Scientist: The target is a predicted HD superfamily metal-dependent phosphohydrolase from Pseudomonadota, or possibly one domain of it.

Target sequence: MHFEQARHLAQQPGEVAIALWFHDAIYDVRGKSNERQSADWAIRVLASCHASQATLARVEQLIMVTRHDATPCEPDEQLLVDIDLAILGATPERFAEYDAQVRAEYAWVPGFVYRMKRRSVLQSFLARSMIYSTDHFRARYEAQARINLAGVI

Starting minibinder: VASDSDSDFSNEQFKKLFEILEEEFKEQIKHSGGPPKERLTRRLERLRAMWEWWQNGSESSEEYREFLAAR

Predicted complex (target, then binder):
Amino acid sequence: MHFEQARHLAQQPGEVAIALWFHDAIYDVRGKSNERQSADWAIRVLASCHASQATLARVEQLIMVTRHDATPCEPDEQLLVDIDLAILGATPERFAEYDAQVRAEYAWVPGFVYRMKRRSVLQSFLARSMIYSTDHFRARYEAQARINLAGVI
Amino acid sequence: VASDSDSDFSNEQFKKLFEILEEEFKEQIKHSGGPPKERLTRRLERLRAMWEWWQNGSESSEEYREFLAAR
Repeated sequence: MHFEQARHLAQQPGEVAIALWFHDAIYDVRGKSNERQSADWAIRVLASCHASQATLARVEQLIMVTRHDATPCEPDEQLLVDIDLAILGATPERFAEYDAQVRAEYAWVPGFVYRMKRRSVLQSFLARSMIYSTDHFRARYEAQARINLAGVI
Repeated sequence: VASDSDSDFSNEQFKKLFEILEEEFKEQIKHSGGPPKERLTRRLERLRAMWEWWQNGSESSEEYREFLAAR
């Protein structure tokens, strides 16, 4: 829902799209450096495509903000993080579908351990005064996201 | 053309990016099996959806929704 409905907010919409793809492209559920690995890979490939140093730096940062351990400062970073989190504010049916998809990716983790870690992550979003950074996503998703998250933890 | 060129990649850059990644994933898939192959195949499908979105202009919502939904 997501990027197309918020497209007018993107300063470099192709960079946002590429960053989203690289964000999900290297996924090791047993590892801790998925964002760094994705960013490093993106830099290598984009450099081989003769992307400018400014583009490389922006895409790197766009991928790294998906770690959710710092507040995004730039407009495209805020937009990308909100897009990444938009699923939290989906309809209850779509959210349940997403939750099942995430569990399937972690099928190798014992259920109790998975639920503890998942609860911890979701609680960190609820602890924020606002889950989303942009007015567009707050107006559309903030309330439903808090309902969805409360129902799972 | 896909997105606003003054904000982003040229069409040539985006096409080269797609070709590099598609070839890398096709090669990895060729030498994989089981769950790893399934993951790589999904990533390639998402890459192709993003490329379709780019080719049909950045305002093509249906291809981009398919890209996002594959998350």

Colleague: All the structures and binding changes here come from computation, with nothing measured.

Scientist: The first variant is W53F. In the binder's second helix, Trp53 rests against the target's Phe3, Pro13, Gly14 and Ala17. What does phenylalanine do there?

Colleague: Predicted affinity is far lower, and the binder has no reliable placement on the target. Tryptophan's broad double ring probably covers this patch of mostly small residues in a way a single ring cannot.

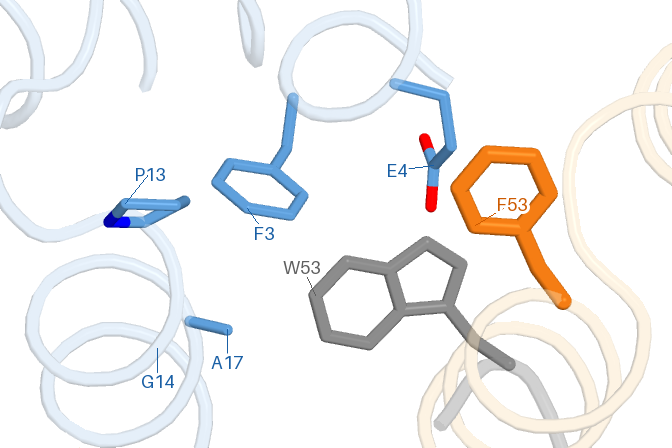
W53F beside target Phe3, Pro13, Gly14 and Ala17, with the old side chain gray, the new one orange and target residues blue. Each close-up shows one of several predicted models, with close polar atoms joined by dashes; a bond that most other predictions lack is treated as absent in the text.

Scientist: What about F14R? Phe14, in the binder's first helix, lies against target Ile18.

Colleague: That gives lower predicted affinity. Arg14 makes no lasting contact with the target. Elsewhere, binder Gln13 gains a hydrogen bond to the backbone of target Cys49, and binder Ile20 and Glu24 reach target Val45 and Trp41, respectively. These apparently don't make up for replacing a nonpolar partner of Ile18 with a charged one.

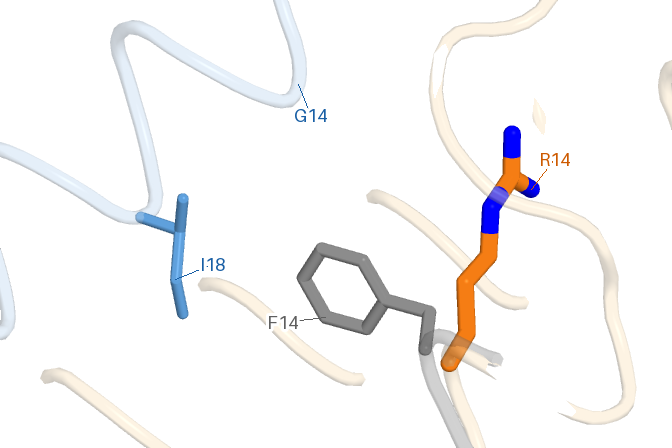
F14R near target Gly14 and Ile18.

Scientist: And F14I, putting isoleucine where that ring meets target Ile18?

Colleague: Predicted affinity is much lower, with no convincing bound arrangement. Being hydrophobic is evidently not enough. Isoleucine is shorter and branches next to the backbone, so it may lack the reach or shape needed here.

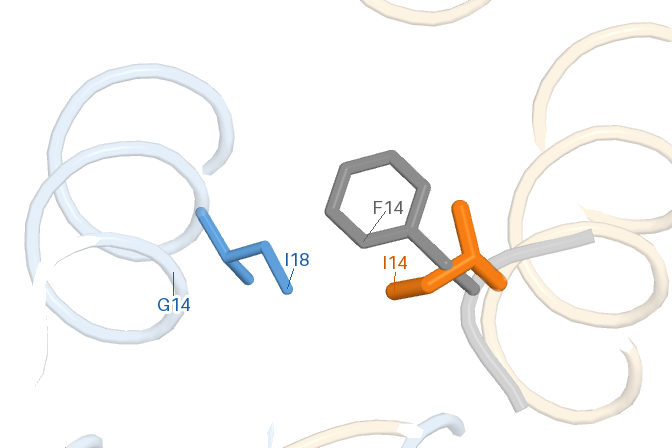
F14I with target Gly14 and Ile18.

Scientist: E62Y is in the binder's third helix, where Glu62 has no regular contact with the target. Does tyrosine change anything?

Colleague: Predicted affinity is about the same. Tyr62 finds no partner either, and binder Phe67 loses its contact with target Leu20 at no evident cost. The position seems to lie outside the interface. The starting sequence remains the working design.

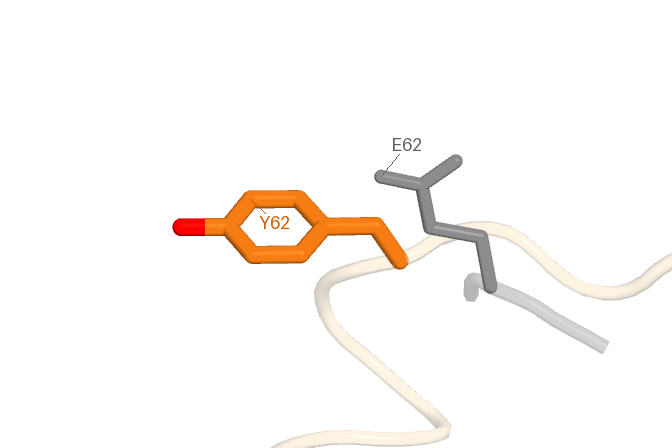
E62Y, with no target residue close enough to draw.

Scientist: Take L17Q. Leu17, in the binder's first helix, nestles among target Ile18, Phe22, Val45 and Leu46.

Colleague: The variant has far lower predicted affinity and cannot be placed with confidence. Those neighbors are all hydrophobic, so a glutamine amide would probably give up its hydrogen bonds to water and get none in return.

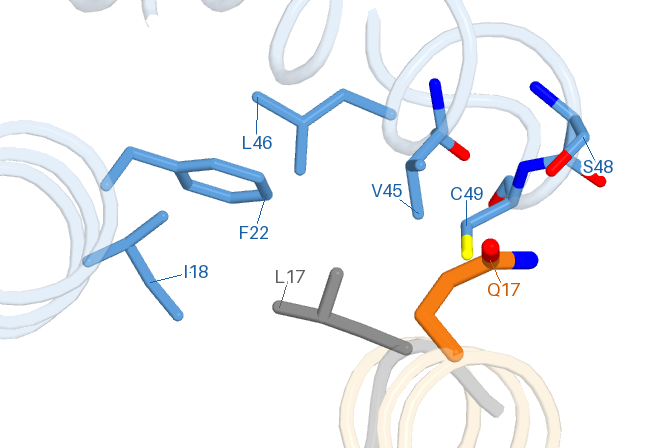
L17Q overlaid on the working design's pose, among target Ile18, Phe22, Val45 and Leu46.

Scientist: How does R39N fare? Arg39, in the binder's second helix, has no consistent target partner.

Colleague: Predicted affinity is sharply lower, and the position of the binder becomes uncertain. The contacts don't explain it. Asparagine is less favorable in a helix than arginine, so the binder's own fold may suffer, but that is conjecture.

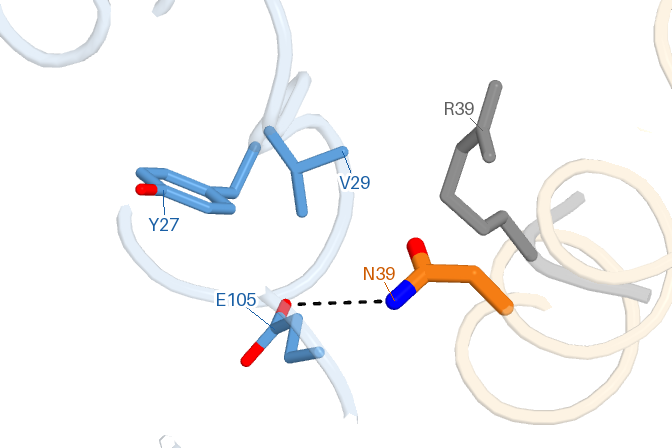
R39N near target Tyr27, Val29 and Glu105.

Scientist: Then E59W, in the binder's third helix. Glu59 only grazes target Arg7.

Colleague: Here predicted affinity is lower. Trp59 finds no stable contact, and the binder shifts on the target. Binder Phe14 and Phe18 now meet target Trp21. Target Val45 gains binder Ile20 but loses Leu17 and Leu21, and binder Gln13 loses its hydrogen bond to the backbone of target His50. The bulky ring may push the binder into a less suitable fit.

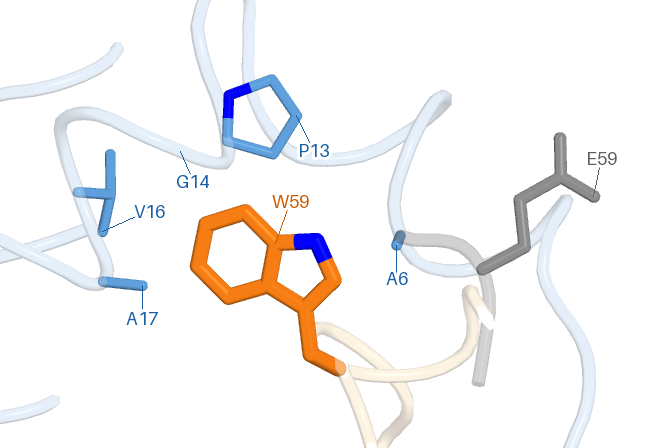
E59W near target Pro13, Gly14 and Ala17, with the earlier binder overlaid on the variant's pose.

Scientist: What happens with F9R? Phe9 sits in the loop before the binder's first helix, touching target Gly14, Glu15, Ile18, Leu46 and Thr55.

Colleague: Predicted affinity ends up far lower, without a trustworthy pose. Although Glu15 offers an opposite charge, the site is largely nonpolar, and burying arginine there is probably too costly.

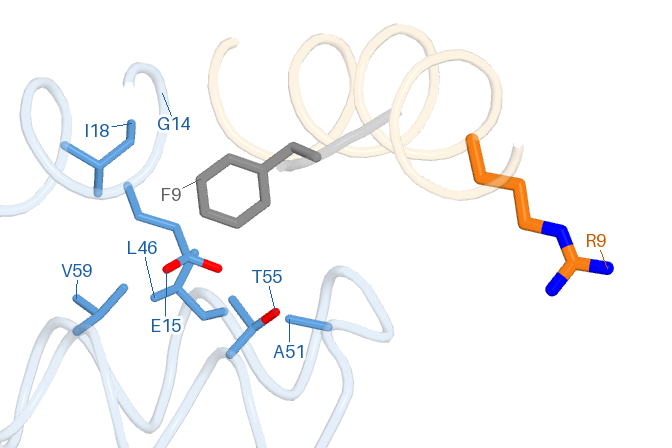
F9R overlaid on the working design's pose, near target Gly14, Glu15, Ile18, Leu46 and Thr55.

Scientist: Consider R43L, in the binder's second helix. Arg43 lies against target Ala25 and has a hydrogen bond with target Trp21 through its own backbone.

Colleague: Predicted affinity is higher. Leu43 keeps both interactions and also touches target Asp24, while binder Arg39 gains a hydrogen bond to the backbone of Ala25. Arg43 had no salt bridge to lose, and a less flexible, uncharged side chain probably settles more easily on this surface. R43L goes into the working design.

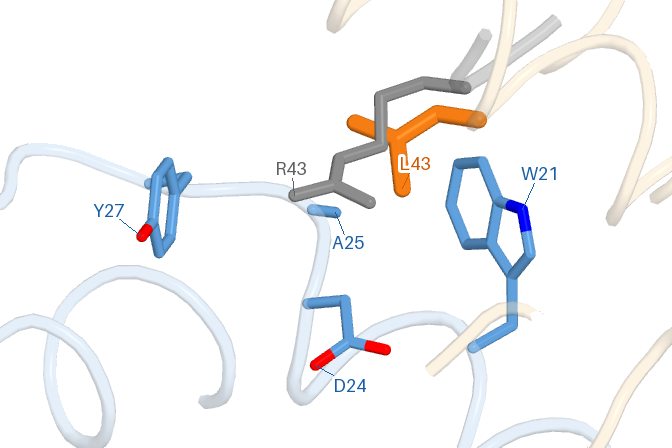
R43L beside target Trp21, Asp24, Ala25 and Tyr27.

Scientist: On that background, what about L47I? Leu47 is one turn along the same binder helix, against target Trp21.

Colleague: Much lower predicted affinity. Ile47 still touches Trp21, but contacts around it rearrange. The binder's Arg39 loses its new hydrogen bond, Leu43 trades target Asp24 for Asp28, Arg46 gains a salt bridge to Asp28, and Leu17 picks up target Cys49. Moving the branch closer to the backbone may alter how the helix sits on Trp21, though the contacts hardly account for so large a loss.

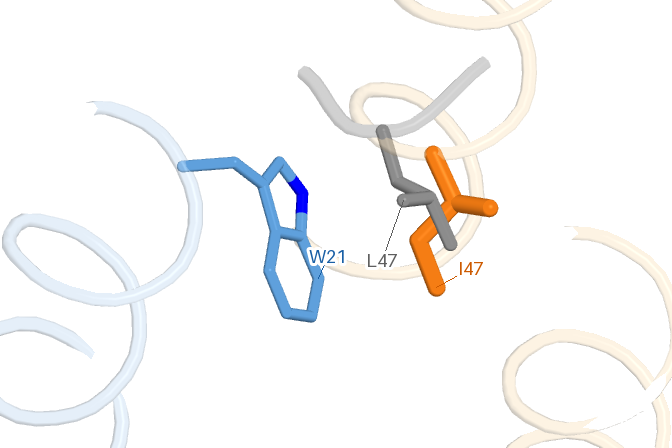
L47I next to target Trp21.

Scientist: F9I returns to the binder's loop, where phenylalanine spans target Gly14, Glu15, Ile18, Leu46 and Thr55. How does isoleucine do?

Colleague: This variant has higher predicted affinity. Ile9 touches just Gly14 and Ile18, while the backbone of binder Ser7 gains a hydrogen bond with target Arg58. A smaller side chain that is still hydrophobic may let the loop lie more comfortably, despite covering less. The working design now carries R43L+F9I.

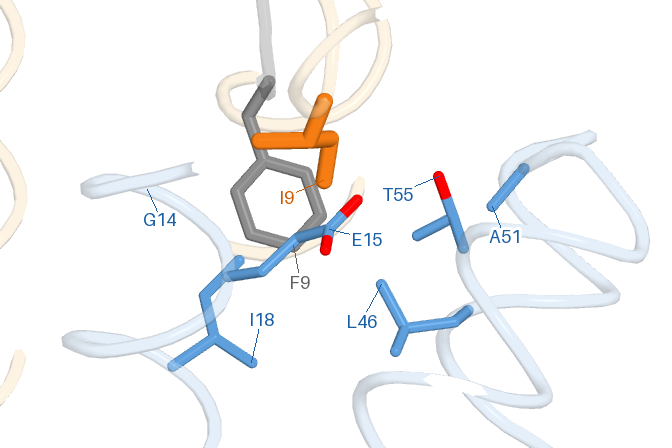
F9I among target Gly14, Glu15, Ile18, Leu46 and Thr55.

Scientist: And S7D, at the binder serine whose backbone bonds to target Arg58?

Colleague: Predicted affinity is essentially unchanged. Asp7 keeps the bond but forms no salt bridge. Since the backbone makes the contact, the side chain probably matters little. Ser7 stays.

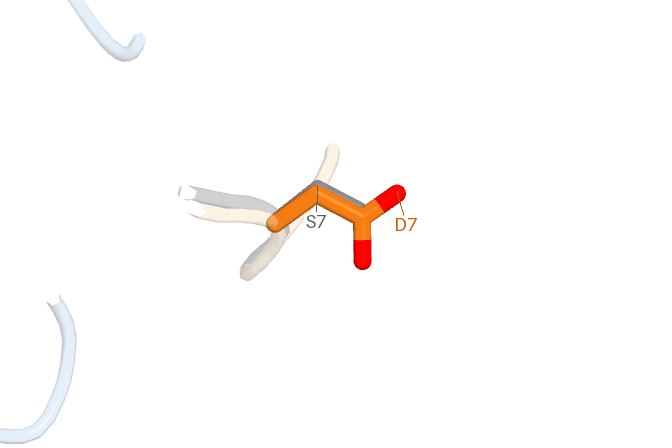
S7D, with no target residue near enough to be shown.

Scientist: What does I9H do? The binder's Ile9 currently rests on target Gly14 and Ile18.

Colleague: It leaves predicted affinity far lower, with no dependable pose. Phenylalanine was accommodated here, so ring size alone is an unlikely cause. As with arginine, the trouble is probably polar nitrogens in a nonpolar site.

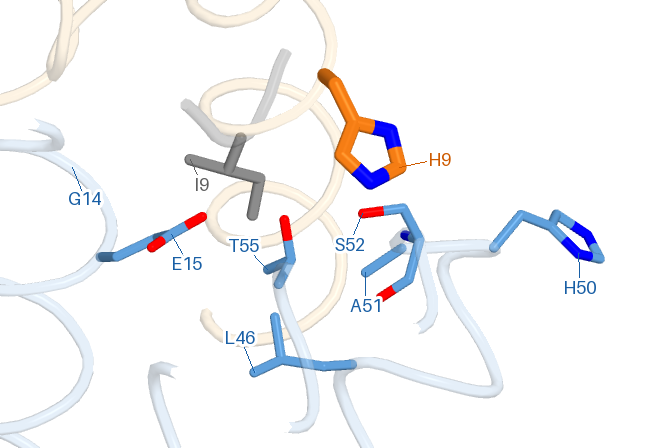
I9H overlaid on the working design's pose, near target Gly14, Glu15, Leu46 and Thr55.

Scientist: Now I20V, in the binder's first helix. Ile20 just brushes target Ser48 and Cys49.

Colleague: There is no real change in predicted affinity. Val20 loses even that faint contact, which suggests it contributed little. The working design keeps Ile20.

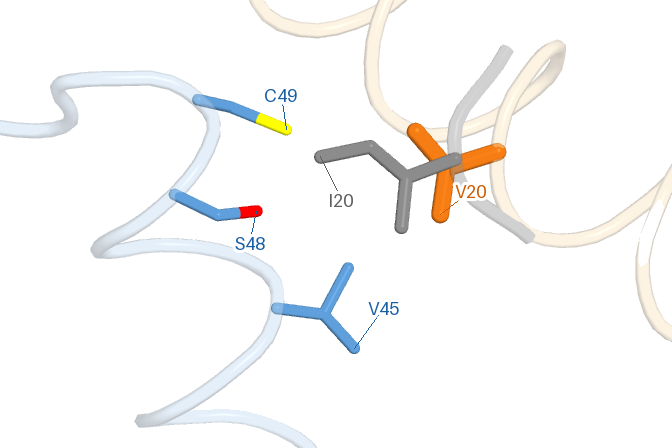
I20V near target Val45, Ser48 and Cys49.

Scientist: How about S58A? Ser58, in the binder's third helix, makes marginal contact with target Arg7.

Colleague: Predicted affinity holds level. Ala58 skims Arg7 in the same way, so the serine hydroxyl appears dispensable. The mutation is not carried forward.

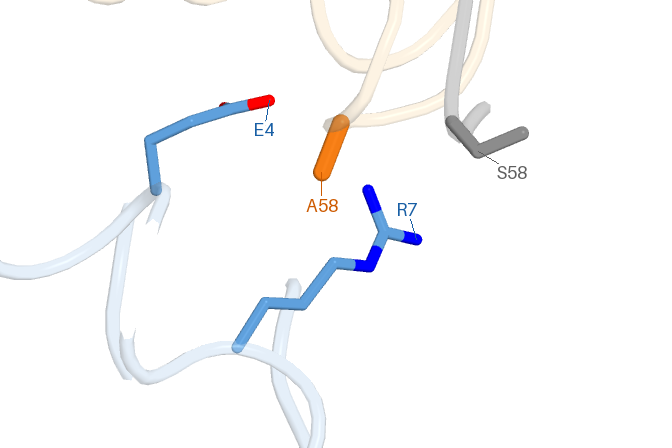
S58A beside target Glu4 and Arg7.

Scientist: Then there is L43Y. Binder Leu43 rests on target Ala25, with its backbone hydrogen-bonded to target Trp21.

Colleague: The two residues give similar predicted affinity. Tyr43 keeps those interactions, lies against target Asp24 and adds a hydrogen bond to its backbone. The site seems to have room for either uncharged side chain, and the new bond may only replace one to water. Leu43 is retained.

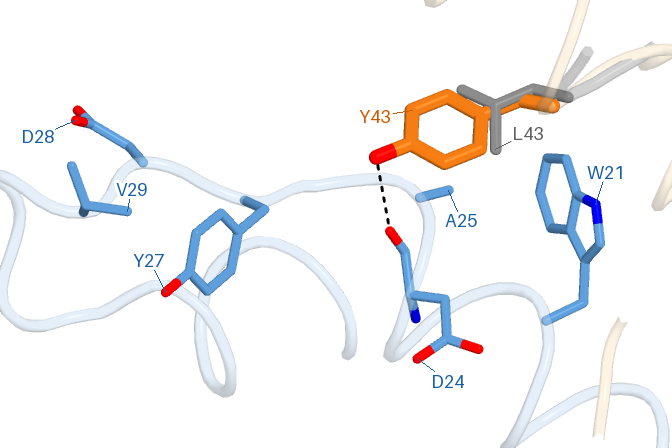
L43Y beside target Trp21, Asp24, Ala25 and Tyr27.

Scientist: What of L17E? In the working design, Leu17 sits against target Ile18, Val45 and Leu46.

Colleague: Predicted affinity is far lower, and no clear binding mode emerges. Glutamate likely has the same problem as glutamine, with the added cost of burying an unpaired charge.

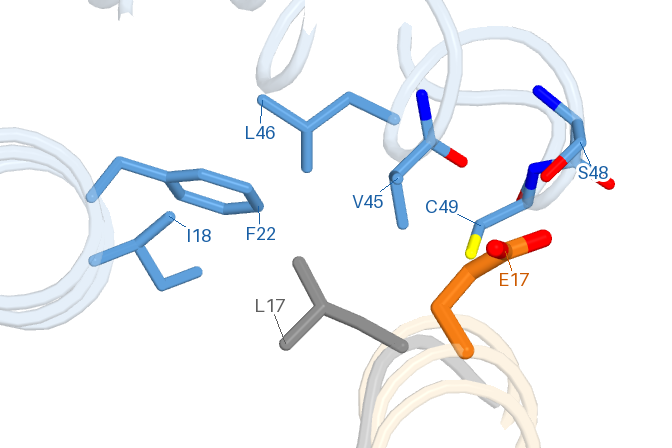
L17E overlaid on the working design's pose, among target Ile18, Phe22, Val45 and Leu46.

Scientist: And F14M, replacing the binder ring that leans on target Ile18?

Colleague: Predicted affinity stays about where it was. Met14 touches both Ile18 and target Gly14. Binder Asp8 gains contact with target Pro13, while binder Met50 loses target Trp21. Methionine is nonpolar, unlike arginine, and longer and more flexible than isoleucine, which may let it stand in for the ring. Phe14 remains in the working design.

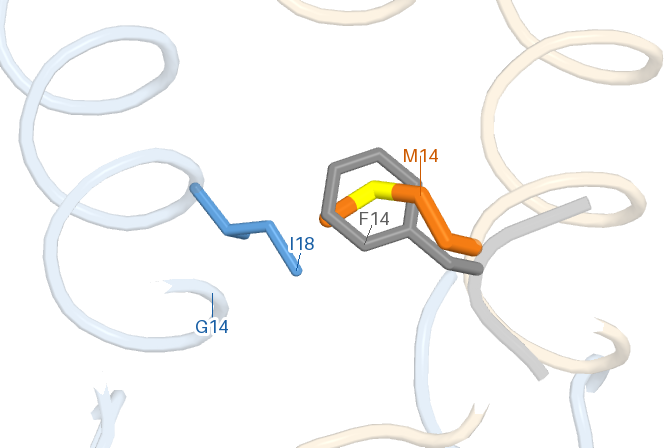
F14M next to target Gly14 and Ile18.

Scientist: How does L17H turn out, with histidine taking the binder leucine's place against target Ile18, Val45 and Leu46?

Colleague: Predicted affinity is much lower, and the pose is unresolved. Like glutamine and glutamate, histidine brings polar atoms into a hydrophobic pocket, which probably explains all three results.

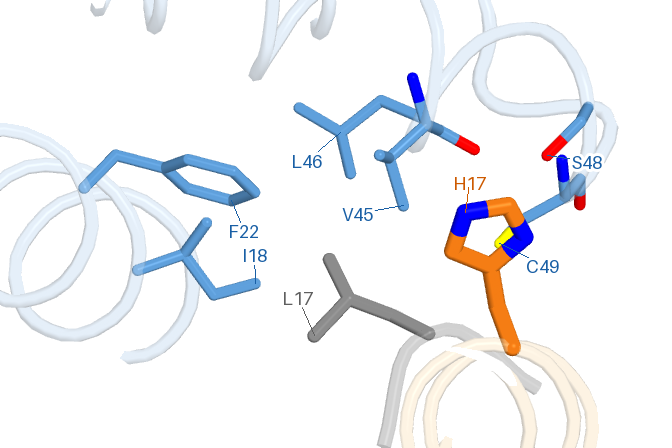
L17H overlaid on the working design's pose, among target Ile18, Phe22, Val45 and Leu46.

Scientist: Which design is best overall?

Colleague: The one carrying R43L+F9I. Its predicted affinity is far higher than that of the starting design, and its interface is modelled with confidence.

Final sequence: VASDSDSDISNEQFKKLFEILEEEFKEQIKHSGGPPKERLTRLLERLRAMWEWWQNGSESSEEYREFLAAR

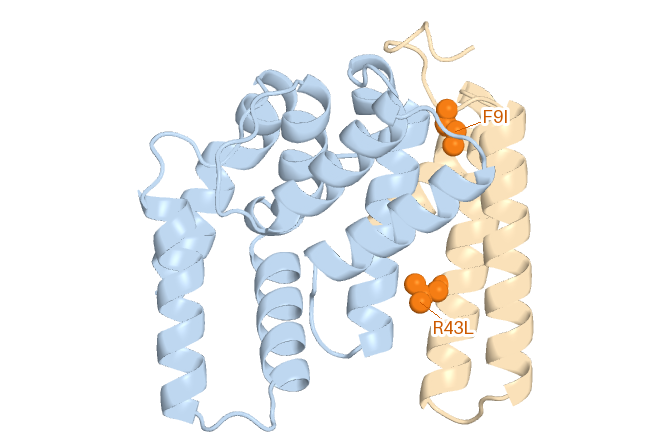
The final complex, with the target pale blue, the binder pale orange and the side chains changed by R43L+F9I as orange spheres.

Scientist: So what does this target want from a binder?

Colleague: The predictions favor well-fitted nonpolar side chains around the target's Gly14, Ile18, Trp21, Val45 and Leu46. In the binder, that means leucine at 17, a hydrophobic residue at 9, with isoleucine ahead of phenylalanine, and phenylalanine or methionine at 14. The second helix does best with tryptophan at 53 over target Pro13 and Ala17, leucine at 47 on target Trp21, and leucine or tyrosine at 43 by target Ala25.

The binder's Leu21, Phe25 and Met50 extend that nonpolar face, and its Arg71 forms salt bridges with target Asp24 and Asp84, though none of these binder residues was varied. At the margins, binder positions 7, 20, 58 and 62 each tolerate the substitution tried, without predicted gain.

The predictions argue against polar or charged side chains at binder positions 9 and 17, arginine at 14, isoleucine at 14 or 47, and a smaller ring at 53. They also disfavor asparagine at 39 and tryptophan at 59, so a position with little target contact is not necessarily free to change.